The surface this antibody Fv covers lies on the PUA domain of the probable tRNA pseudouridine synthase B from Picrophilus torridus. It takes in a beta strand, neighbouring loops and short helical stretches, one of them acidic, so hydrophobic side chains, backbone groups and negative charges sit close together. Every complex described here is a computed model, and every binding outcome is a prediction drawn from such models, not a measurement.

Target sequence: YPKVIVKETALKNIAHGSDIYPAGIHAITGSPKKGDVVAVYTEKNELVATGTMMVNADEIYDLKVIDIDNVLI

Starting binder: VH: QVQLVQSGAEVKKPGSSVKVSCKASGGHAYDYIDHWVRQAPGQGLEYLGYIDSDDGETNYNEKFKGRVTITADKSTSTAYMELSSLRSEDTAVYYCARQLAIVEYFPLLYWGQGTMVTVSS VL: DVVMTQSPLSLPVTLGQPASISCRSSQSLVNSDGDTLLYWFQQRPGQSPRRLIYKVSNRFSGVPDRFSGSGSGTDFTLKISRVEAEDVGVYYCMQSVQKIDTFGQGTKLEIK

This is the structural model for those sequences.
């Protein structure tokens, strides 16, 4: 799956199943499109969740980027 | 979407300097890289350099090193490009373009409207 | 510097017919992650450039599917399956494998 690397400050929210907004993202790899399943990692490369892209990577602005499907922490 | 609005057209004399601004609306929540590109009348695109909003890193096309300075004010989401020791061949439209640093490999994703700089004696 | 060479530089096309633009790089555009960092931009008359294709073959959002990109290594192609009047403009390939991006010379597409 394409990787979404989240900021440490977003980990608490992700652990509670909160969806991911641009401010919580450190990097996105693989150029995912809307509907793609993504693997959510920490900056230390630890898998913490899976989710679904809600927008294409080139359309990211201020809206929800990732709908969390499974929390693994 | 991110919109980039540049400062207005300028007419300059040889030997002077110009500073073009580029202000973004929206997209303040993430890191970005602002690129600068110019286009002389009837000519192709020529890359000048970039500034990274996260650490302030700049890199300049060697053709323009010593004459170009790219800066940014993250608090206002505004980048600046200054070109010194102007010559007539610097007459061009100057564009800013924004890369969303959080998405890898999307350089020049959004473009400003361009700023015409005319250098004439 | 990576040199980008486009051909043709001028491309007159009849409406509804296909168009094909070549771009060659002086060195491989593949990065350490295995991505090929070749991009296409469109500049309509009197407008700023706009994004068209990323990483060889991927259309940016909002780009019509009549645009397609292909190629590998150092040889790349942009195709328009059926040219429309709004496609008039100059097309640029660009590499971003190095810190300083470089553009091809541009291909001017005209309706004739």
């Amino acid at each position: 799956y394409p990787k979404v690397i989240v900021k440490e400050t977003a980990l608490k929210n992700i652990a509670h199943g909160s969806d991911i907004y641009p401010a919580g993202i450190h990097a996105i790899t693989g150029s995912p499109k809307k509907g793609d399943v993504v693997a959510v990692y920490t900056e230390k490369n630890e898998l913490v969740a899976t989710g679904t892209m809600m927008v294409n990577a080139d359309e990211i602005y201020d809206l929800k980027v990732i709908d969390i499907d499974n929390v693994l922490i | 979407q991110v919109q980039l609005v540049q400062s207005g057209a300028e007419v300059k004399k040889p030997g002077s300097s110009v500073k073009v601004s580029c202000k973004a609306s929206g997209g303040h929540a993430y890191d970005y890289i602002d690129h600068w590109v110019r286009q002389a009348p009837g000519q192709g695109l020529e890359y000048l350099g970039y500034i990274d909003s996260d650490d302030g890193e700049t890199n300049y096309n060697e053709k323009f090193k010593g004459r170009v300075t790219i800066t940014a004010d993250k608090s206002t989401s505004t980048a600046y490009m200054e070109l010194s020791s102007l010559r007539s061949e610097d007459t061009a439209v100057y564009y800013c373009a924004r890369q969303l640093a959080i998405v890898e490999y999307f350089p020049l994703l959004y473009w400003g409207q361009g700023t015409m700089v005319t250098v004439s004696s | 510097d990576v040199v980008m060479t486009q051909s043709p530089l001028s491309l007159p096309v009849t409406l509804g017919q296909p168009a094909s633009i070549s771009c060659r790089s002086s060195q491989s555009l593949v990065n350490s992650d295995g991505d090929t960092l070749l991009y296409w931009f469109q500049q309509r008359p009197g407008q700023s450039p706009r994004r068209l294709i990323y990483k060889v073959s991927n259309r940016f959002s909002g780009v019509p599917d009549r645009f397609s990109g292909s190629g590998s290594g150092t040889d790349f192609t942009l195709k328009i399956s059926r040219v429309e009047a709004e496609d008039v403009g100059v097309y640029y390939c660009m590499q971003s494998v190095q810190k300083i991006d470089t553009f091809g010379q541009g291909t001017k597409l005209e309706i004739k």

Residues are numbered sequentially along each chain, not by an antibody convention. At the start, heavy-chain CDR3 meets the target strand at His26 to Ile28 and reaches across to the helix at Ala57 and Asp58. Light-chain CDR2 touches target Asn56, Asp58 and Glu59, while heavy-chain CDR1 rests against target Pro22 and Tyr61. Each mutant is compared with the parent sequence, meaning the best design up to that point.

What happens when heavy-chain Ala29Lys puts a long, positive side chain in CDR1?

Result: The substitution is predicted to be neutral, and the parent sequence stays. The alanine only grazes target Ala23, and the lysine finds no lasting partner, which suggests that this position contributes little.

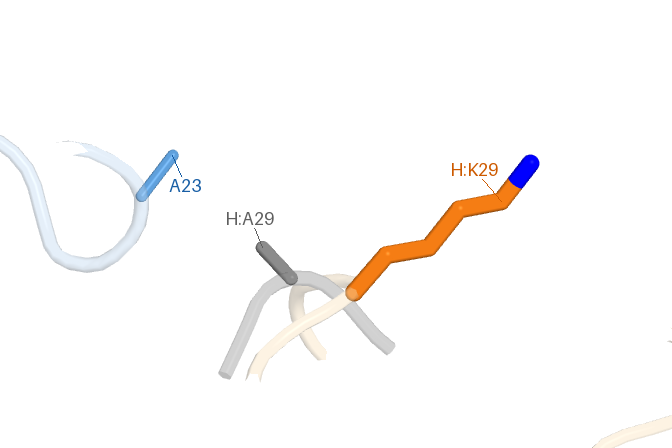
Heavy-chain Ala29Lys near target Ala23, with the old side chain in gray, the new one in orange and the target in blue. These views use one predicted model apiece and draw its polar contacts as dashes; the text goes by what most predictions agree on, which may be fewer bonds.

How does light-chain Lys55Asn/Phe60Ala, which shortens side chains in CDR2, fare?

Result: This mutant comes out far behind in the prediction and is dropped. In the parent sequence, light-chain Lys55 brushes target Gly30 and Ser31, and Phe60 lies against target Asp58. The mutant cannot be placed reliably on the target. Losing the ring is a plausible cause, but its effect cannot be separated from losing the charge.

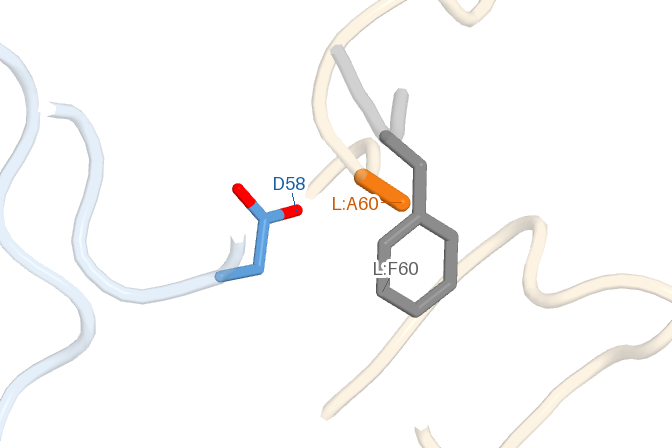
Light-chain Phe60Ala beside target Asp58.

What about heavy-chain Gly27Ile/Phe106Lys, spanning CDR1 and CDR3?

Result: It is a much poorer predicted binder and is not kept. Heavy-chain Gly27 hardly reaches target Tyr61, whereas Phe106 sits against target Ser31, Ala57 and Asp58. No dependable complex emerges for the mutant. Lysine might seem a natural partner for the aspartate, but partly burying a charge can cost more than pairing repays. Replacing a flexible glycine may also matter.

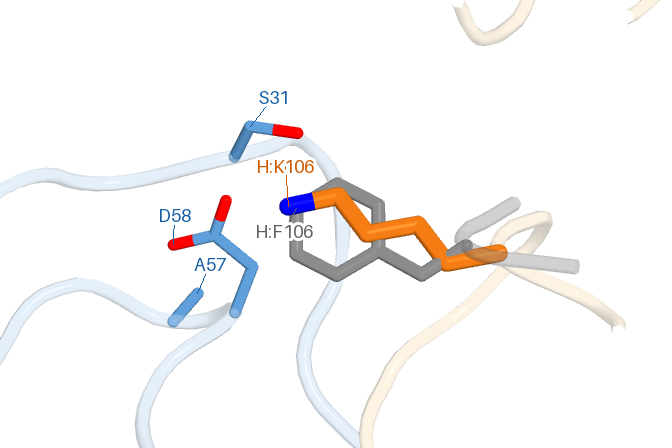
Heavy-chain Phe106Lys among target Ser31, Ala57 and Asp58.

What follows from heavy-chain Ala29Asn/light-chain Phe60Tyr, which adds polar groups to both chains?

Result: The pair comes out ahead in the prediction and becomes the parent sequence. Heavy-chain Asn29 skims target Ala23, as alanine does, and now Asp62 too. Light-chain Tyr60 keeps the ring against target Asp58. A hydroxyl may suit those polar surroundings, but the contacts change too little to explain the gain or assign it to either substitution.

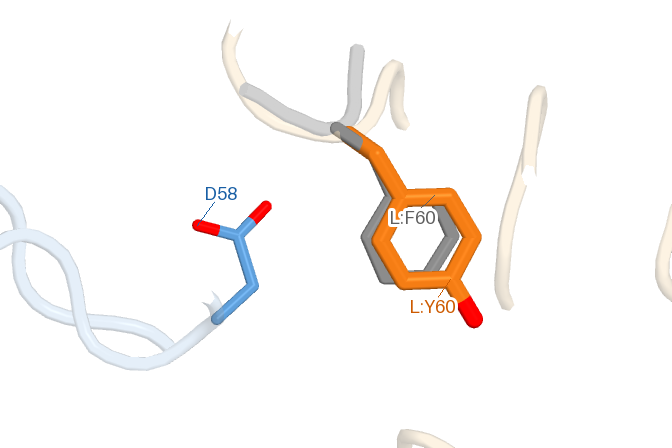
Light-chain Phe60Tyr beside target Asp58.

What does light-chain Tyr60Ala do by itself?

Result: It is predicted to be deleterious, so the tyrosine stays. Where the ring leans on target Asp58, alanine only brushes Asp58 and Lys33. Elsewhere, light-chain Arg51 gains a salt bridge to target Asp58, among other new contacts, while heavy-chain Val2 and Phe106 lose target Tyr61 and Ala57, respectively. The ring probably helps seat the whole Fv.

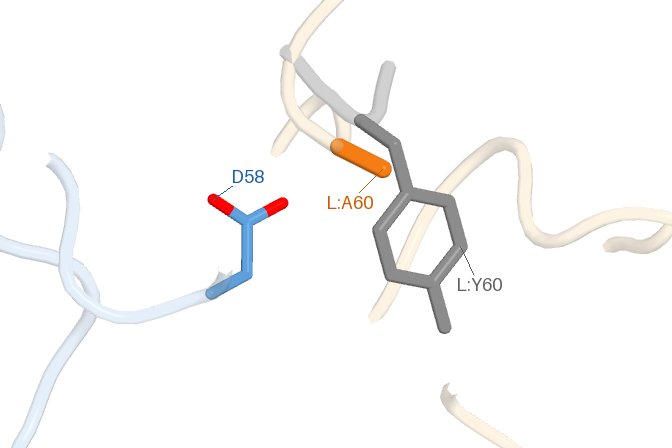
Light-chain Tyr60Ala beside target Asp58.

How does trading an aromatic side chain for an aliphatic one, in heavy-chain Phe106Leu, turn out?

Result: By the model, this mutant is far more likely to bind, and it becomes the parent sequence. Leucine touches target Ala57 and Asp58 just as phenylalanine does, so the differences lie around it. Heavy-chain Ile102 now reaches target Ile60. Target Ser31 loses light-chain Tyr54 but gains contact with heavy-chain Tyr105 and a hydrogen bond from light-chain Lys55. A smaller hydrophobic side chain seems to let the neighbouring loops settle more closely.

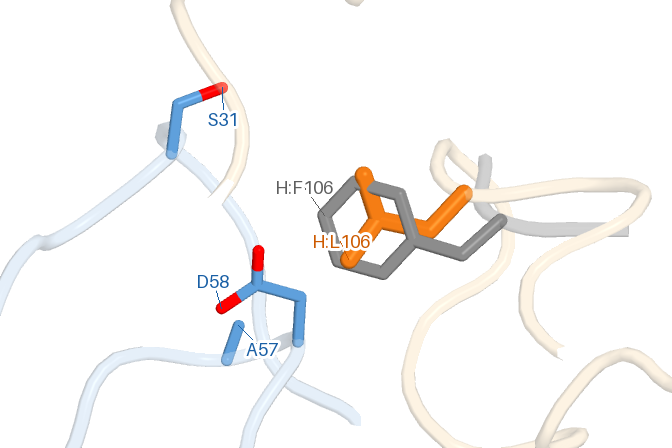
Heavy-chain Phe106Leu among target Ser31, Ala57 and Asp58.

What is the effect of heavy-chain Leu109Glu, near the end of CDR3?

Result: The prediction puts it far behind, and the leucine is retained. That leucine rests against target Asp58, while the mutant has no convincing bound arrangement. Glutamate would bring one negative charge up to another, making repulsion a likely explanation.

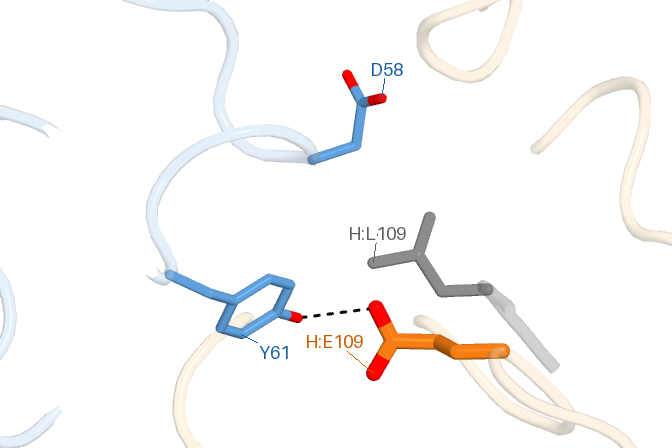
Heavy-chain Leu109Glu with target Asp58 and Tyr61.

Where does heavy-chain Tyr105Ile/light-chain Ser61Ala stand?

Result: It is much less likely to bind, by the model, and is set aside. In the parent sequence, heavy-chain Tyr105 contacts target Ser31. Light-chain Ser61 hydrogen-bonds to target Asn56 and Asp58, also engages Asp58 through its backbone, and touches Glu59. Alanine cannot make side-chain hydrogen bonds, a plausible cost, but the mutant's placement is uncertain and either substitution could be responsible.

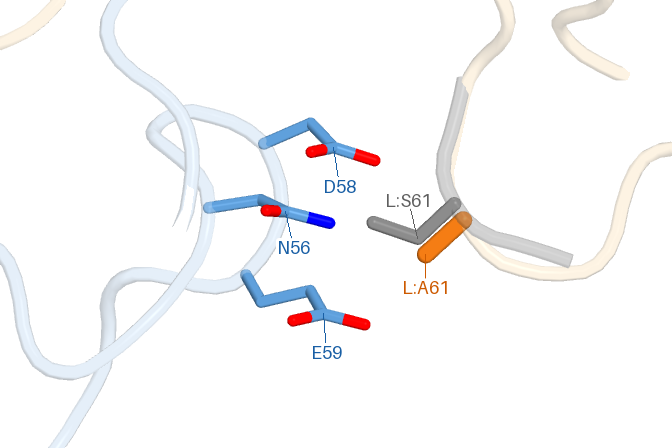
Light-chain Ser61Ala with target Asn56, Asp58 and Glu59.

Back in CDR1, what does heavy-chain Asn29Ser/Tyr30Phe do?

Result: It comes out about level in the prediction, leaving the parent sequence unchanged. Position 29 swaps a glancing contact with target Ala23 for one with Asp62. Heavy-chain Tyr30 touches target Pro22 and Ala23 and hydrogen-bonds to the Tyr61 backbone, whereas phenylalanine lies against Pro22, Ile60 and Tyr61. Nonpolar contact can apparently stand in for that hydrogen bond.

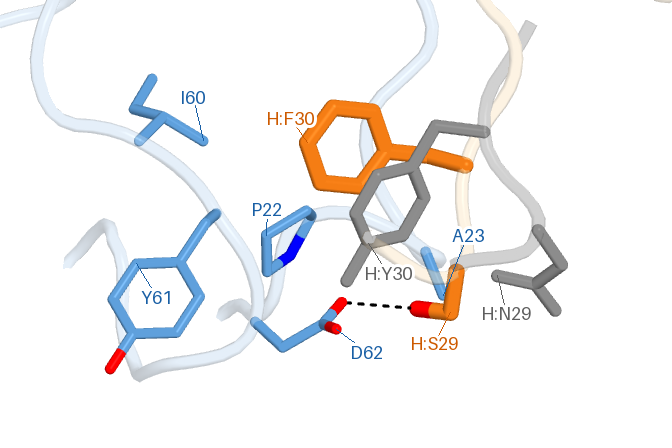
Heavy-chain Asn29Ser/Tyr30Phe with target Pro22, Ala23, Ile60, Tyr61 and Asp62.

How does CDR3 respond to heavy-chain Ile102Val/Tyr105Gln?

Result: The pair is predicted to be strongly deleterious and is dropped. Heavy-chain Ile102 nestles against target Ile25, His26 and Ile60 and pairs its backbone with that of Ile28, while Tyr105 meets target Ser31. The mutant yields no trustworthy complex. Valine may underfill the hydrophobic patch, glutamine may miss the ring's broad surface, or both.

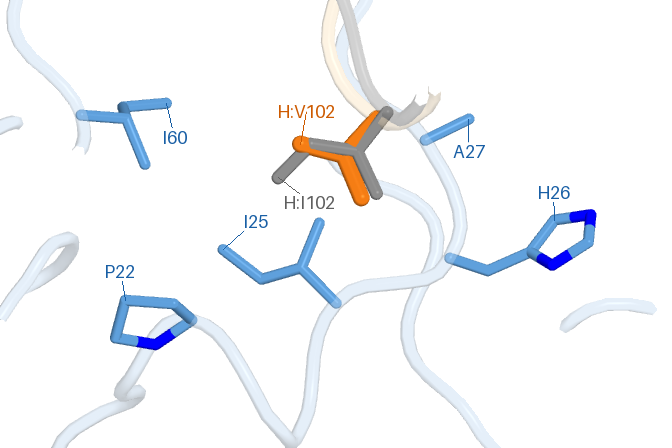
Heavy-chain Ile102Val with target Pro22, Ile25, His26, Ala27 and Ile60.

What should we expect from heavy-chain Tyr30Met/Glu104Pro?

Result: This is a better predicted binder, and both substitutions enter the parent sequence. Methionine gives up the tyrosine's contact with target Ala23 and its hydrogen bond to the Tyr61 backbone, but lies against Pro22 and Tyr61. Heavy-chain Glu104 has no stable partner, and proline just reaches target Ile28. Nearby, heavy-chain Ile102 adds contact with target Pro22. Proline may stiffen CDR3 in a useful shape, though neither substitution is tested alone.

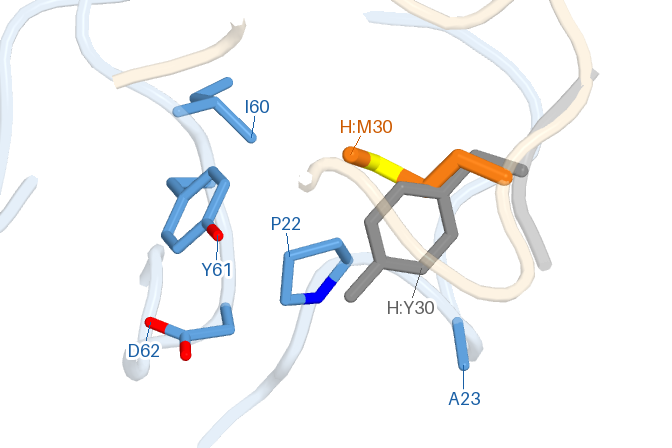
Heavy-chain Tyr30Met with target Pro22, Ala23, Ile60, Tyr61 and Asp62.

What if heavy-chain Tyr105Glu/light-chain Ser61Arg adds a charge to each chain?

Result: The mutant falls far behind in the prediction and is not kept. Heavy-chain Tyr105 rests on target Ile28 and Ser31, whereas glutamate touches Thr29 and hydrogen-bonds to Gly30 and Ser31. Light-chain Arg61 gains a salt bridge to target Glu59 but lacks the serine's side-chain bonds to Asn56 and Asp58. Heavy-chain Val2 and Val103 also lose their contacts. The new polar interactions apparently do not repay what they displace.

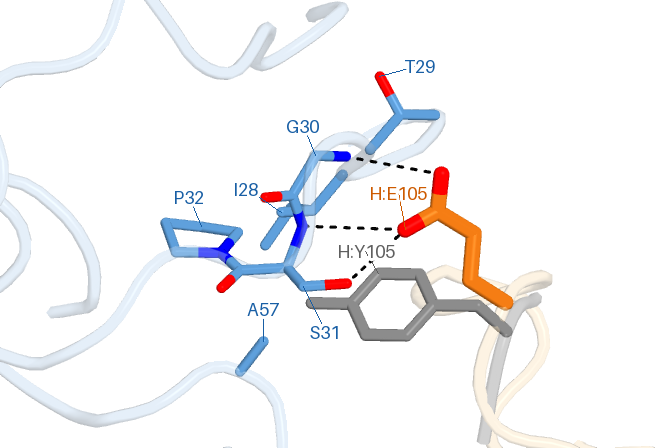
Heavy-chain Tyr105Glu with target Ile28 through Pro32 and Ala57.

How does heavy-chain Gly27Met, which adds a side chain in CDR1, compare?

Result: It is about equally likely to bind, by the model, so the glycine remains. The faint contact with target Tyr61 disappears, and methionine makes no persistent replacement. Heavy-chain Val2 also leaves target Tyr61, and Met30 leaves target Pro22, suggesting that this edge of the interface is forgiving.

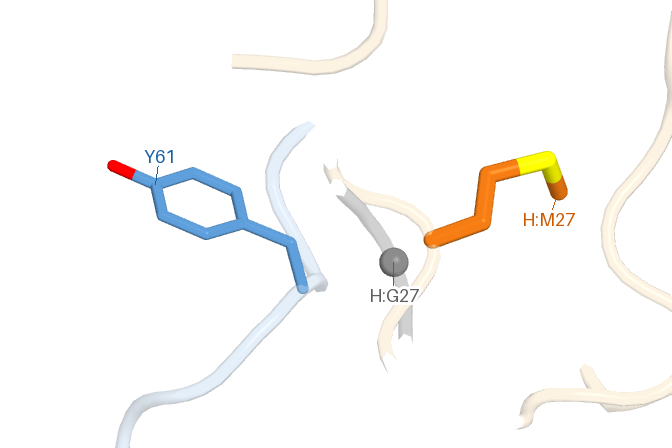
Heavy-chain Gly27Met near target Tyr61.

What comes of heavy-chain Pro104Val/light-chain Ser61Asn?

Result: A much poorer predicted binder emerges, and the parent sequence stands. Where proline grazes target Ile28, valine forms a backbone hydrogen bond with it and touches Thr29. Asparagine bonds to target Asn56 and Glu59 and keeps the backbone bond to Asp58, but loses the serine's side-chain bond there. Despite further gains elsewhere, heavy-chain Ile102 loses target Ile60, and Tyr105 leaves target Ile28 and Ser31. That disturbed CDR3 packing may outweigh the added bonds.

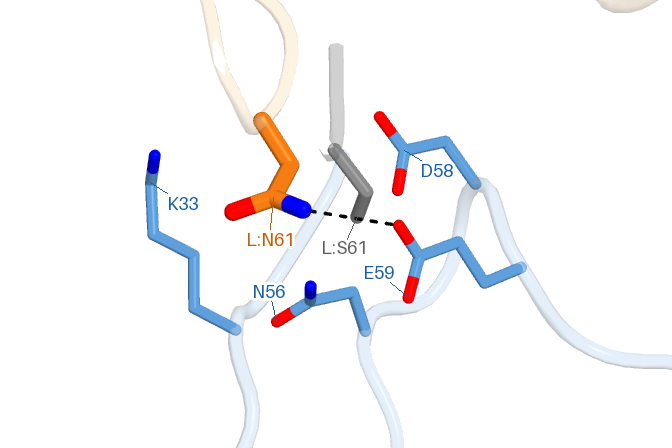
Light-chain Ser61Asn with target Lys33, Asn56, Asp58 and Glu59.

How does heavy-chain Tyr105Asp/light-chain Tyr60Ala perform?

Result: The combination is predicted to be highly deleterious, and both tyrosines stay. Aspartate exchanges contact with target Ile28 and Ser31 for a hydrogen bond to the Gly30 backbone, and alanine scarcely reaches target Lys33 and Asp58. Light-chain Arg51 and Tyr54 gain polar contacts with target Asp58, while Lys55 loses its bond to target Ser31. Tyr60Ala alone costs less in an earlier parent sequence, which hints that the aspartate adds to the damage.

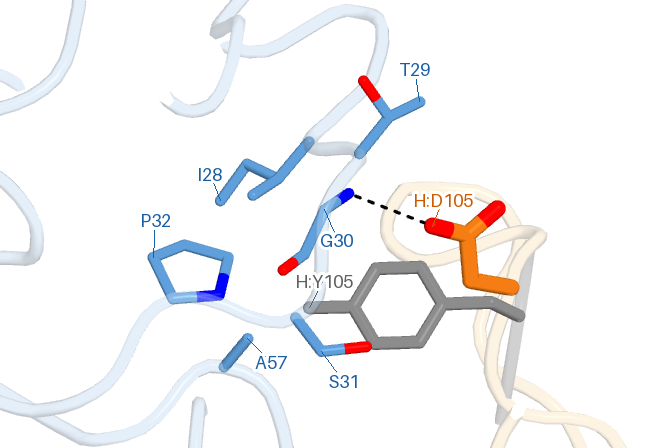
Heavy-chain Tyr105Asp with target Ile28 through Pro32 and Ala57.

What happens with heavy-chain Tyr105Trp/Leu109His, which enlarges one ring and introduces another?

Result: It comes out far behind in the prediction and is dropped. Tryptophan trades the tyrosine's packing against target Ile28 for a hydrogen bond to its backbone, and spreads over Gly30, Ser31 and Ala57. Histidine keeps the leucine's contact with target Asp58 and adds a bond to its backbone. However, heavy-chain Ile102 loses target Ile60, and Val103 and Leu106 both lose target Ala57. The new rings may crowd their neighbours out of place.

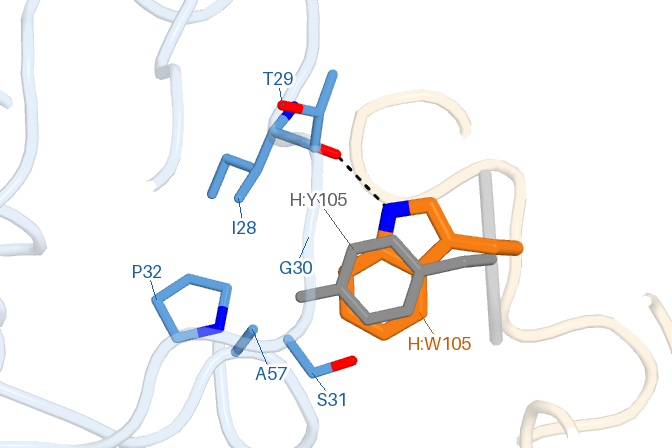
Heavy-chain Tyr105Trp with target Ile28 through Pro32 and Ala57.

The best design of the series carries heavy-chain Ala29Asn/Tyr30Met/Glu104Pro/Phe106Leu and light-chain Phe60Tyr. It is a far better predicted binder than the start, and its interface is modelled with confidence.

Its sequence: VH: QVQLVQSGAEVKKPGSSVKVSCKASGGHNMDYIDHWVRQAPGQGLEYLGYIDSDDGETNYNEKFKGRVTITADKSTSTAYMELSSLRSEDTAVYYCARQLAIVPYLPLLYWGQGTMVTVSS VL: DVVMTQSPLSLPVTLGQPASISCRSSQSLVNSDGDTLLYWFQQRPGQSPRRLIYKVSNRYSGVPDRFSGSGSGTDFTLKISRVEAEDVGVYYCMQSVQKIDTFGQGTKLEIK

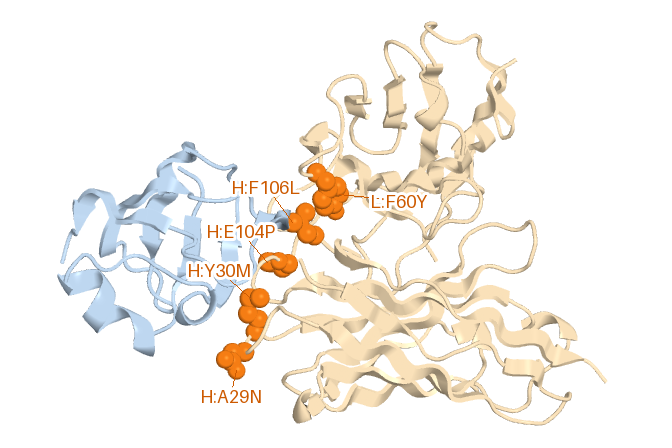
The whole final complex, with the target in pale blue, the binder in pale orange and side chains that differ from the start as orange spheres.

What, then, does this target want from a binder? The predictions favor a largely hydrophobic heavy-chain CDR3 with well-fitted side chains. Its Ile102 covers target Pro22, Ile25, His26 and Ile60 while pairing with the Ile28 backbone, and its Val103, Leu106 and Leu109 cover target Ala57 and Asp58. Leucine in place of phenylalanine at 106 is the clearest single gain. Heavy-chain Tyr105 and light-chain Ser61 also look worth keeping, the former for its ring against target Ile28 and Ser31, the latter for compact hydrogen bonding to target Asn56 and Asp58, although both are only ever replaced alongside another substitution. At light-chain position 60, an aromatic ring against target Asp58 is favored.

Heavy-chain CDR1 is more permissive, with room for variation at position 29 and several sizeable, mostly nonpolar side chains accepted at 30, where methionine is favored together with heavy-chain Pro104. The predictions argue against charges at heavy-chain positions 105, 106 and 109, most directly an acid at 109 beside target Asp58, and against extra hydrogen bonds or salt bridges that come at the expense of CDR3 packing.